Mutating a nanobody against a bacterial ArsC family transcriptional regulator

Target sequence: MKLYHYPKCSTCKQAIKFLRERGADAQLINIVEQTPSAQELEQMLAIYNGNIKKLFNTSGIQYRELAIKDRLPALSTQQAIELLVNNGMLIKRPFLLLGGNSQVKGAVGFKPEEWSELLV

Starting nanobody, numbered sequentially along the chain: EVQLVESGGGLVQPGGSLRLSCAASGFTFIVNNLAWFRQAPGKEREGVSGIAIFFRITYYADSVKGRFTISSDNAKNTVYLQMNSLRPEDTAVYYCARIKNFVDGEVLESHVQYWGKGTLVTVSS

In silico complex, binder last:
């Protein structure tokens, strides 16, 4: 399983602790140094039923959020994915992927109840 | 194929101005980030300026703030670097680059994905 995180993010730190306490072995990836691939972003988008806005980090940066709200509808899904690949700080974190190629599970943002169910 | 083609370099007197251009092709311009780097003789390549095109956010090294301006023409898929009040220490090969992102507002070579070939700027009497 892969966890894309940002080291200074408190919810990411909580997510890492949650996984360790449950014996989950995750590859930890700094999302600013290495973004999820286009394929991994497409997998996560499918998990959220095509709701591309769910993949965007909207907290903490008002100017970026406002530009996204006004301009995101003008982008195709593929262009929005490319924007995320090129801007790791825009991606909602922590970003957890687990499972195989055909039945990928995952979540963005740490919610202990949801993550408990993903680990079953 | 990703291509970054710089132009506008040359010889200029101290206090003069030049405008560099970087014509980009082979990728979706508006969702990408472009930057200018420079390498003076015997020195390491350093970030000069960058632009997050979609957000219209610009970044500058402290040594060029107030003198250099980065901009884009999205219709022409081109990024410009307007260089004013040029000094001898600005003498370098200037490179256009496609960059993954800007960490804490910094233009970092470790994030470069593709380099242009460079254009020489010489500031001398």
């Amino acid at each position: 399983m892969k966890l894309y995180h940002y080291p200074k993010c408190s919810t990411c730190k909580q997510a890492i602790k949650f996984l360790r306490e449950r014996g989950a072995d995750a590859q930890l990836i700094n999302i600013v140094e290495q973004t999820p691939s286009a394929q991994e972003l497409e997998q996560m988008l499918a998990i959220y039923n095509g709701n591309i806005k769910k993949l965007f980090n909207t907290s903490g940066i008002q100017y970026r959020e406002l530009a996204i709200k006004d301009r995101l509808p003008a982008l195709s899904t593929q262009q929005a994915i490319e924007l995320l690949v090129n801007n790791g700080m825009l991606i909602k974190r922590p970003f957890l992927l687990l499972g195989g190629n055909s039945q990928v599970k995952g979540a963005v943002g740490f919610k202990p109840e949801e993550w408990s169910e993903l680990l079953v | 194929e990703v291509q970054l083609v710089e132009s506008g370099g040359g010889l200029v007197q101290p206090g003069g101005s030049l405008r560099l251009s970087c014509a980009a092709s082979g990728f979706t311009f508006i969702v990408n980030n472009l930057a200018w780097f420079r390498q003076a003789p015997g020195k390491e390549r350093e970030g000069v300026s960058g632009i997050a095109i979609f957000f219209r956010i610009t970044y500058y090294a402290d040594s060029v703030k107030g003198r250099f301006t980065i901009s884009s023409d999205n219709a022409k898929n081109t990024v410009y670097l307007q260089m004013n009040s040029l000094r001898p220490e600005d003498t370098a090969v200037y490179y256009c680059a496609r960059i993954k992102n800007f960490v804490d507002g910094e233009v970092l070579e470790s994030h470069v994905q593709y380099w242009g070939k460079g254009t020489l700027v010489t500031v001398s009497s």

All structures and effects here are computational predictions, and none has been confirmed by experiment.

The first step is V31H, in the binder's CDR1, and predicted binding is reduced. Val31 sits against target Leu75, Gln79, Glu82 and Leu83, while its backbone hydrogen bonds to Asn86. With histidine, the complex has no reliably predicted arrangement, so no new contacts can be described. A larger, polar ring may suit this partly hydrophobic site less well than a compact valine. The starting design remains the baseline.

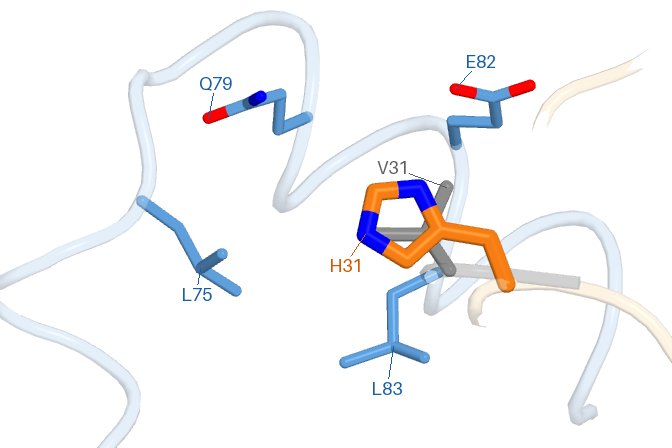
V31H beside target Leu75, Gln79, Glu82 and Leu83, with the old side chain in gray, the new one in orange and target residues in blue. Dashes in these pictures mark polar contacts in a single prediction; some don't hold up in repeat predictions, and the text doesn't count them.

S110R, in CDR3, gives a large predicted gain. Ser110 makes no lasting contact with the target, whereas the long, positively charged arginine forms a salt bridge with Glu33 in a target loop. Binder Lys100 gives up its hydrogen bond to that glutamate's backbone, and in CDR2, Phe54 picks up target Ala67 and Arg56 settles against target Arg71. The new charge pair is the likeliest source of the gain. S110R joins the baseline.

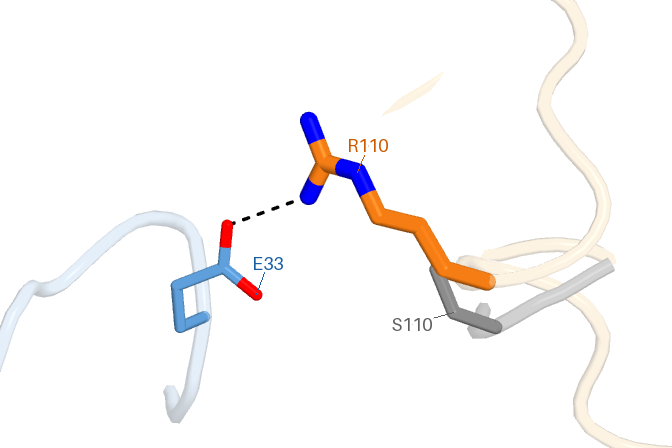
S110R with target Glu33.

With T28D, in CDR1, computed binding goes up. Thr28 rests on target Gln79 and hydrogen bonds to Glu82, both helical residues. Aspartate hydrogen bonds to Gln79 instead, and brings its negative charge close to that of Glu82. The glutamine's amide is a suitable donor for a carboxylate, but the neighboring like charge should be a cost, so the contacts only partly explain the result. T28D is carried forward.

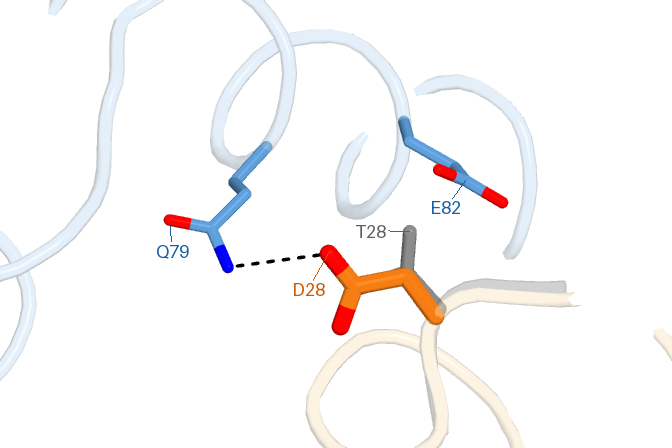
T28D with target Gln79 and Glu82.

The next step, I57V in CDR2, leaves predicted binding essentially unchanged. Both isoleucine and valine lie against target Tyr63, which suggests that isoleucine's extra carbon adds little. Elsewhere, binder Asn33 gains a hydrogen bond to the backbone of target Asn86, and binder Asn101 touches target Val32, with no clear net effect. The baseline keeps Ile57.

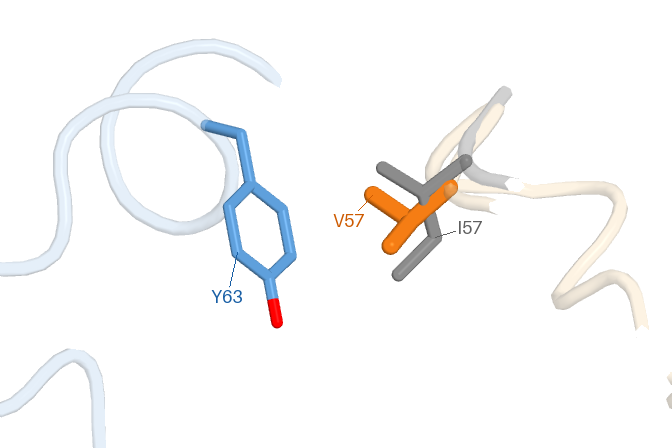
I57V with target Tyr63.

F54W, also in CDR2, is expected to make a weaker binder. Phe54 lies across target Ala67, Arg71, Leu72, Leu75 and Leu83, a largely hydrophobic surface, and its backbone hydrogen bonds to Arg71. Tryptophan keeps that bond and much of the packing but loses Ala67 and Leu72. Its neighbors adjust: binder Phe55 moves from target Tyr63 and Arg64 to Leu66 and Ile68, and binder Val31 leaves Leu75. The bigger ring seems to fit less closely, and it is not kept.

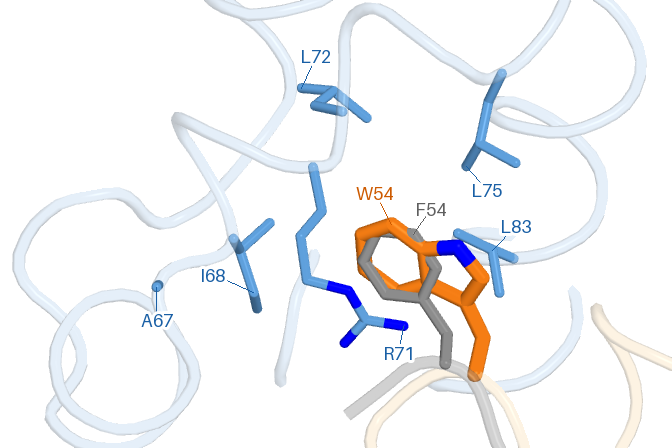
F54W with target Ala67, Ile68, Arg71, Leu72, Leu75 and Leu83.

At the same position, F54S brings a large predicted loss. Serine retains the backbone hydrogen bond to target Arg71 but none of the ring's packing. Binder Phe55 again leaves Tyr63 and Arg64, this time for Ile68 and Arg71, and binder Val31 again loses Leu75. The backbone bond apparently cannot make up for an uncovered hydrophobic surface. Phe54 stays in the baseline.

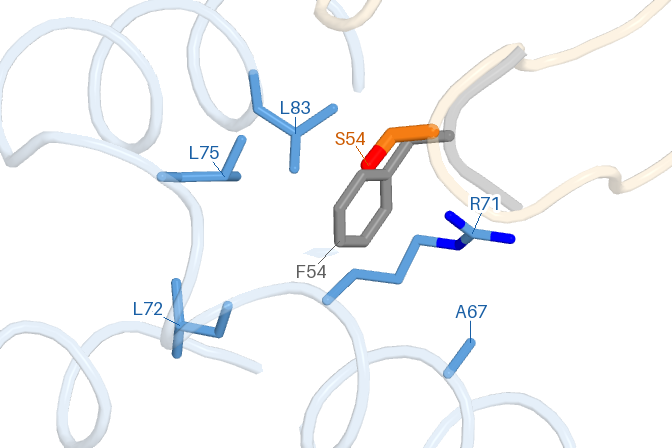
F54S with target Ala67, Arg71, Leu72, Leu75 and Leu83.

After F102I, in CDR3, computed binding holds about level. Phenylalanine and isoleucine each only graze target Asn87, so the swap probably has little to disturb. Binder His111 gains a hydrogen bond to target Glu33, while the CDR2 contacts of Phe54 with Leu72, Phe55 with Tyr63 and Arg56 with Arg71 drop away. The mutation is not adopted.

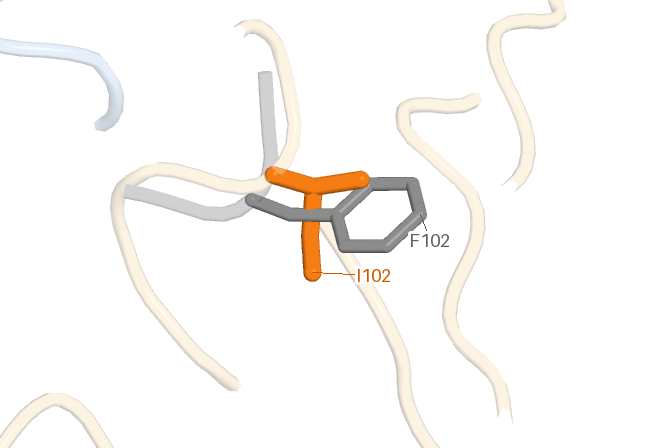
F102I, with no target residue near enough to be drawn.

F54L and V103A are made together, and predicted binding is reduced. Leu54 still reaches target Arg71 and Leu83, but loses Ala67, Leu72, Leu75 and the backbone hydrogen bond. In CDR3, Val103 has a backbone hydrogen bond to target Tyr63 and rests on Asn87 and Leu90, whereas alanine only brushes target Val32 and Glu33. Both positions lose contacts, so the effect cannot be assigned to either, although thinner coverage at 54 is consistent with the serine result. Neither mutation is kept.

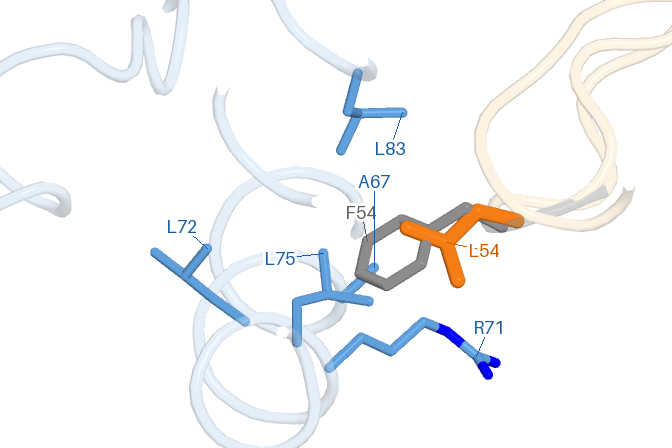
F54L with target Ala67, Arg71, Leu72, Leu75 and Leu83.

Pairing F55L with V103P improves predicted binding. Phe55 contacts target Tyr63, Arg64, Ala67, Leu83 and Leu90; leucine keeps Leu90 and takes up Ile68 and Asn87. Pro103 gives up valine's contacts and lies only lightly against target Val32 and Glu33. Around them, binder Ile57 moves from Tyr63 to Leu66, Lys100 meets Val85, binder Asn33 bonds to the Asn86 backbone, and Phe54 loses Ala67 and Leu72.

Leucine may nest well between the target's aliphatic side chains, and proline may stiffen CDR3, but this step cannot separate their effects. Both enter the baseline, alongside T28D and S110R.

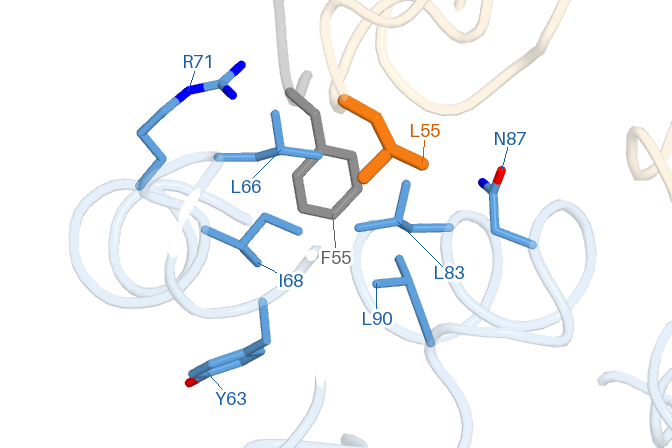
F55L with target Tyr63, Leu66, Ile68, Arg71, Leu83, Asn87 and Leu90.

On this baseline, I57V with L108P produces no appreciable change in computed binding. Ile57 now rests on target Gln62 and Leu66, and the shorter valine holds neither. Position 108, in CDR3, has no persistent target contact as leucine or as proline. Binder Lys100 also slips off target Asn86. The lost contacts appear to be minor ones, and the baseline stands.

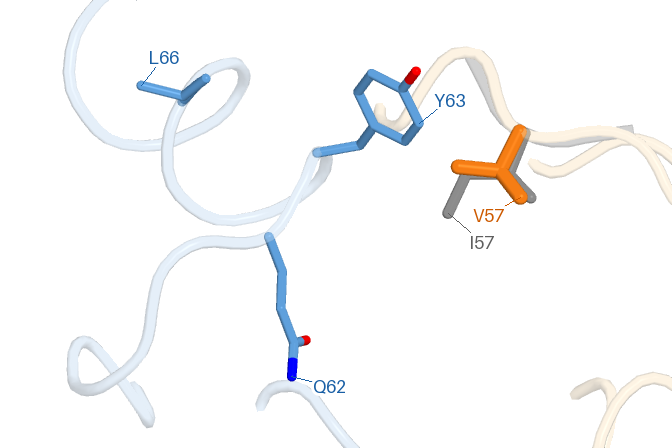
I57V with target Gln62, Tyr63 and Leu66.

The combination of V31A and L55T is expected to be a much weaker binder. Ala31 keeps the backbone hydrogen bond to target Asn86 and the contact with Glu82, but no longer reaches Leu75, Gln79 or Leu83. Thr55 holds Leu90 and gains Leu66 while losing Ile68 and Asn87. In CDR3, Lys100 comes away from target Val85 and Asn86, and Asn101 stops packing against target Val32. Both mutations remove hydrophobic bulk, which plausibly explains the loss, though their shares are unknown. Both are discarded.

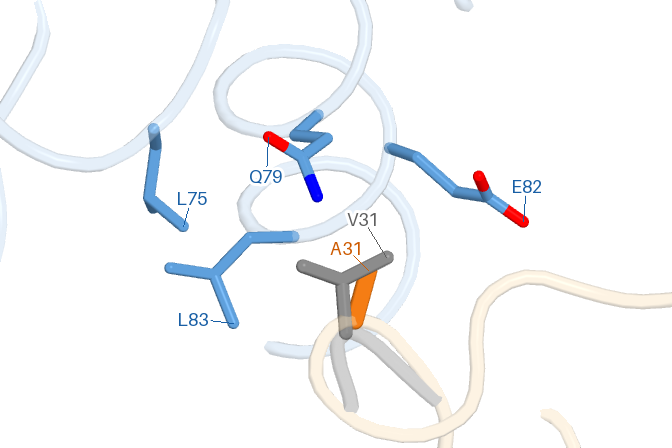
V31A with target Leu75, Gln79, Glu82 and Leu83.

With V31Y alone, computed binding goes down sharply. Tyrosine keeps the backbone bond to target Asn86 and contacts Leu75, Gln79 and Glu82, but misses Leu83. Binder Asp28 loses its hydrogen bond to Gln79, Leu55 leaves Ile68 and Lys100 leaves Asn86, while Pro103 moves onto target Val32 and Glu33. Taken with histidine and the alanine pair, this suggests a site sized for valine, where a ring disturbs the surrounding fit and a methyl group falls short. Val31 is retained.

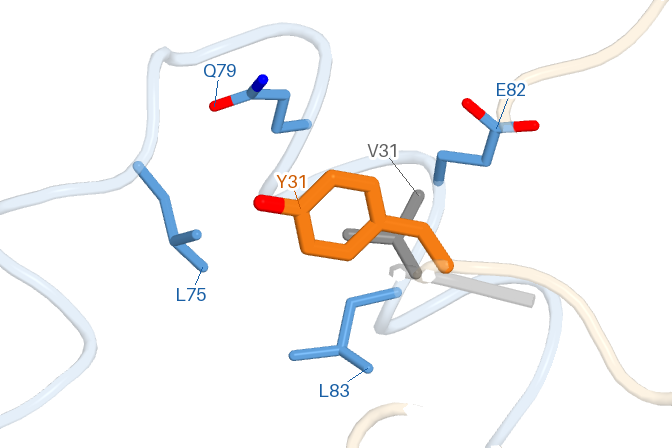
V31Y with target Leu75, Gln79, Glu82 and Leu83.

A52Y, in CDR2, results in a predicted loss. Ala52 scarcely reaches Asn87, in a target loop, and tyrosine makes full contact with it. However, binder Leu55 loses its own contact with Asn87, and binder Asn101 loses both its packing against target Val32 and its backbone-to-backbone hydrogen bond with Asn86. The ring probably crowds out more useful interactions than it adds, and the baseline keeps alanine.

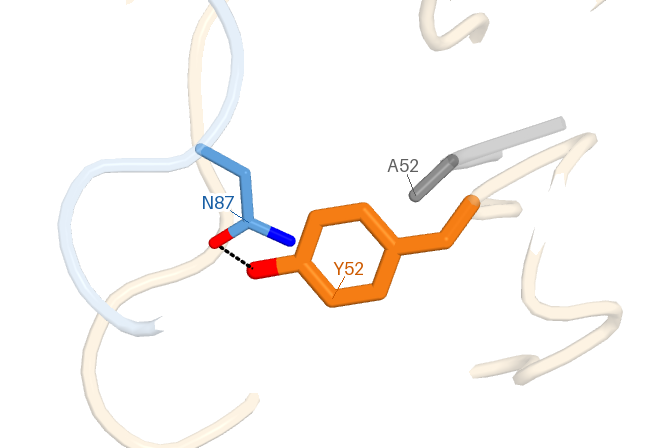
A52Y with target Asn87.

When L108P is made by itself, predicted binding is about the same. Neither side chain engages the target consistently, and no other contacts change. This part of CDR3 seems to tolerate proline without benefiting from it, so Leu108 stays.

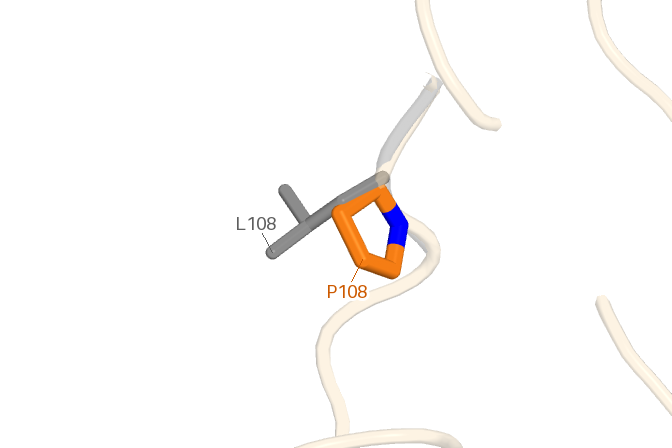
L108P, with no target residue within drawing range.

I57V on its own likewise has no real effect on computed binding. Isoleucine's contacts with target Gln62 and Leu66 give way to a glancing one with Arg64. The matching outcomes across these valine variants suggest that isoleucine's extra reach matters little here. The baseline is unaltered.

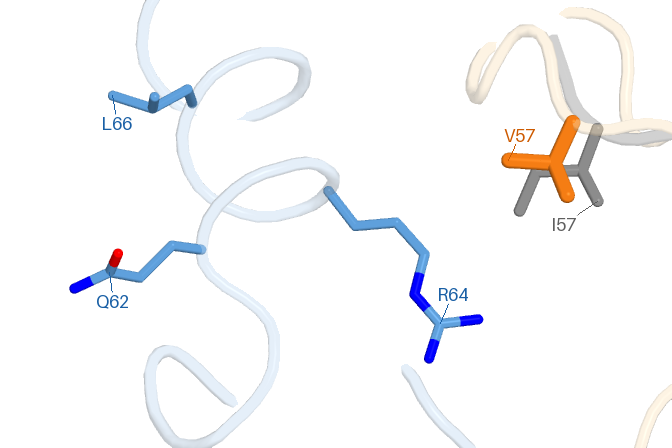
I57V with target Gln62, Arg64 and Leu66.

For N101T, in CDR3, computed binding goes down. Asn101 hydrogen bonds to the backbones of target Val32 and Gly88, lies against Val32, and makes a backbone-to-backbone bond with Asn86. Threonine preserves only the hydrogen bond to Val32. Binder Lys100 also loses Asn86, while Pro103 gains Val32. Asparagine's longer amide side chain appears to link separate stretches of target backbone in a way that a short hydroxyl cannot. Asn101 is kept.

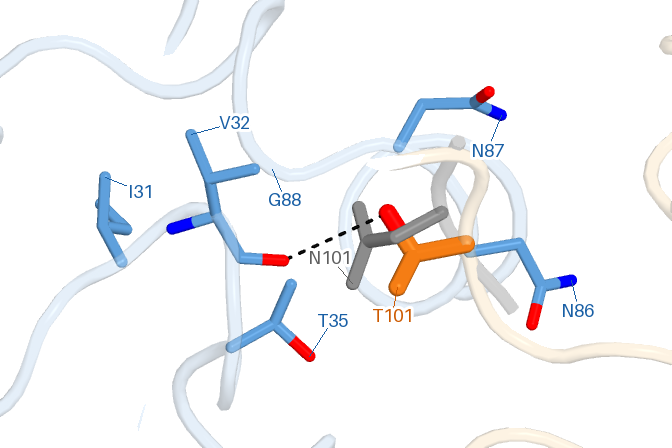
N101T with target Ile31, Val32, Thr35, Asn86, Asn87 and Gly88.

Combining F54S with R110A greatly reduces predicted binding. Phe54 covers target Ile68, Arg71, Leu75 and Leu83 and has its backbone bond to Arg71; serine touches only Leu75. Ala110 cannot form the salt bridge with target Glu33. The binder shifts on the target, with Asp28 losing its bond to Gln79 and Val31 losing Leu75 and Leu83, while Leu55 and Ile57 find new partners. This agrees with the earlier single mutations at 54 and 110, though it does not show how the loss divides between them. Neither is adopted.

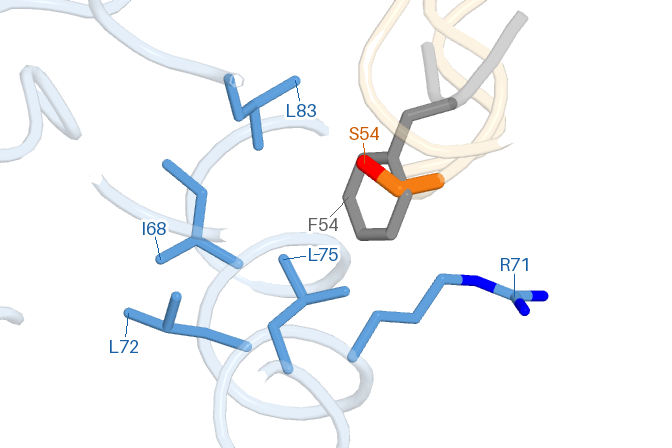
F54S with target Ile68, Arg71, Leu72, Leu75 and Leu83.

The best design overall carries T28D, F55L, V103P and S110R. Its interface is confidently modelled, and its predicted binding is greatly improved over the start.

Final sequence: EVQLVESGGGLVQPGGSLRLSCAASGFDFIVNNLAWFRQAPGKEREGVSGIAIFLRITYYADSVKGRFTISSDNAKNTVYLQMNSLRPEDTAVYYCARIKNFPDGEVLERHVQYWGKGTLVTVSS

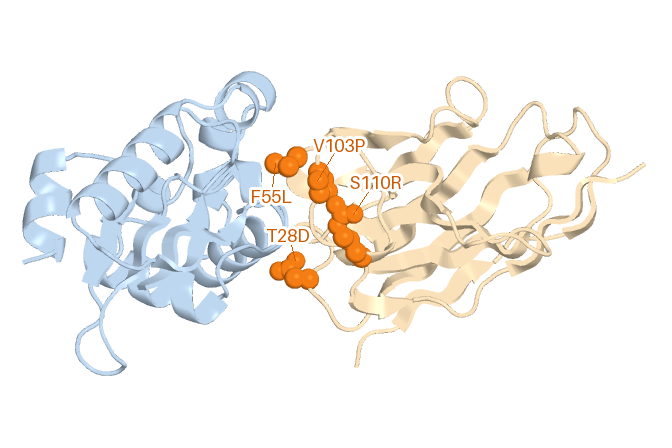
The whole final complex, with the target in pale blue, the binder in pale orange and the side chains that differ from the start as orange spheres.

The predictions favor a binder that closely covers the hydrophobic surface around target Ile68, Leu75, Leu83 and Leu90. That means a compact valine at binder position 31 and phenylalanine at 54, each of which also makes a backbone hydrogen bond. Leucine at 55 extends the coverage, although its benefit is seen only together with proline at 103.

Around this core, the predictions favor a long positive side chain at 110 to pair with target Glu33, asparagine at 101 to bond to the target backbone, and aspartate at 28 facing Gln79. The modelled interface also has binder Asn32 and Asn33 hydrogen bonding around target Glu82, Asn86 and Asn87, and binder Asp104 paired with target Lys8, though these positions are not varied. The substitutions tried at 57, 102 and 108 make little difference. The changes to avoid, by these predictions, are rings at 31 or 52, a bulkier or smaller side chain at 54, shrinking 31 and 55 together, and shortening Asn101 to threonine.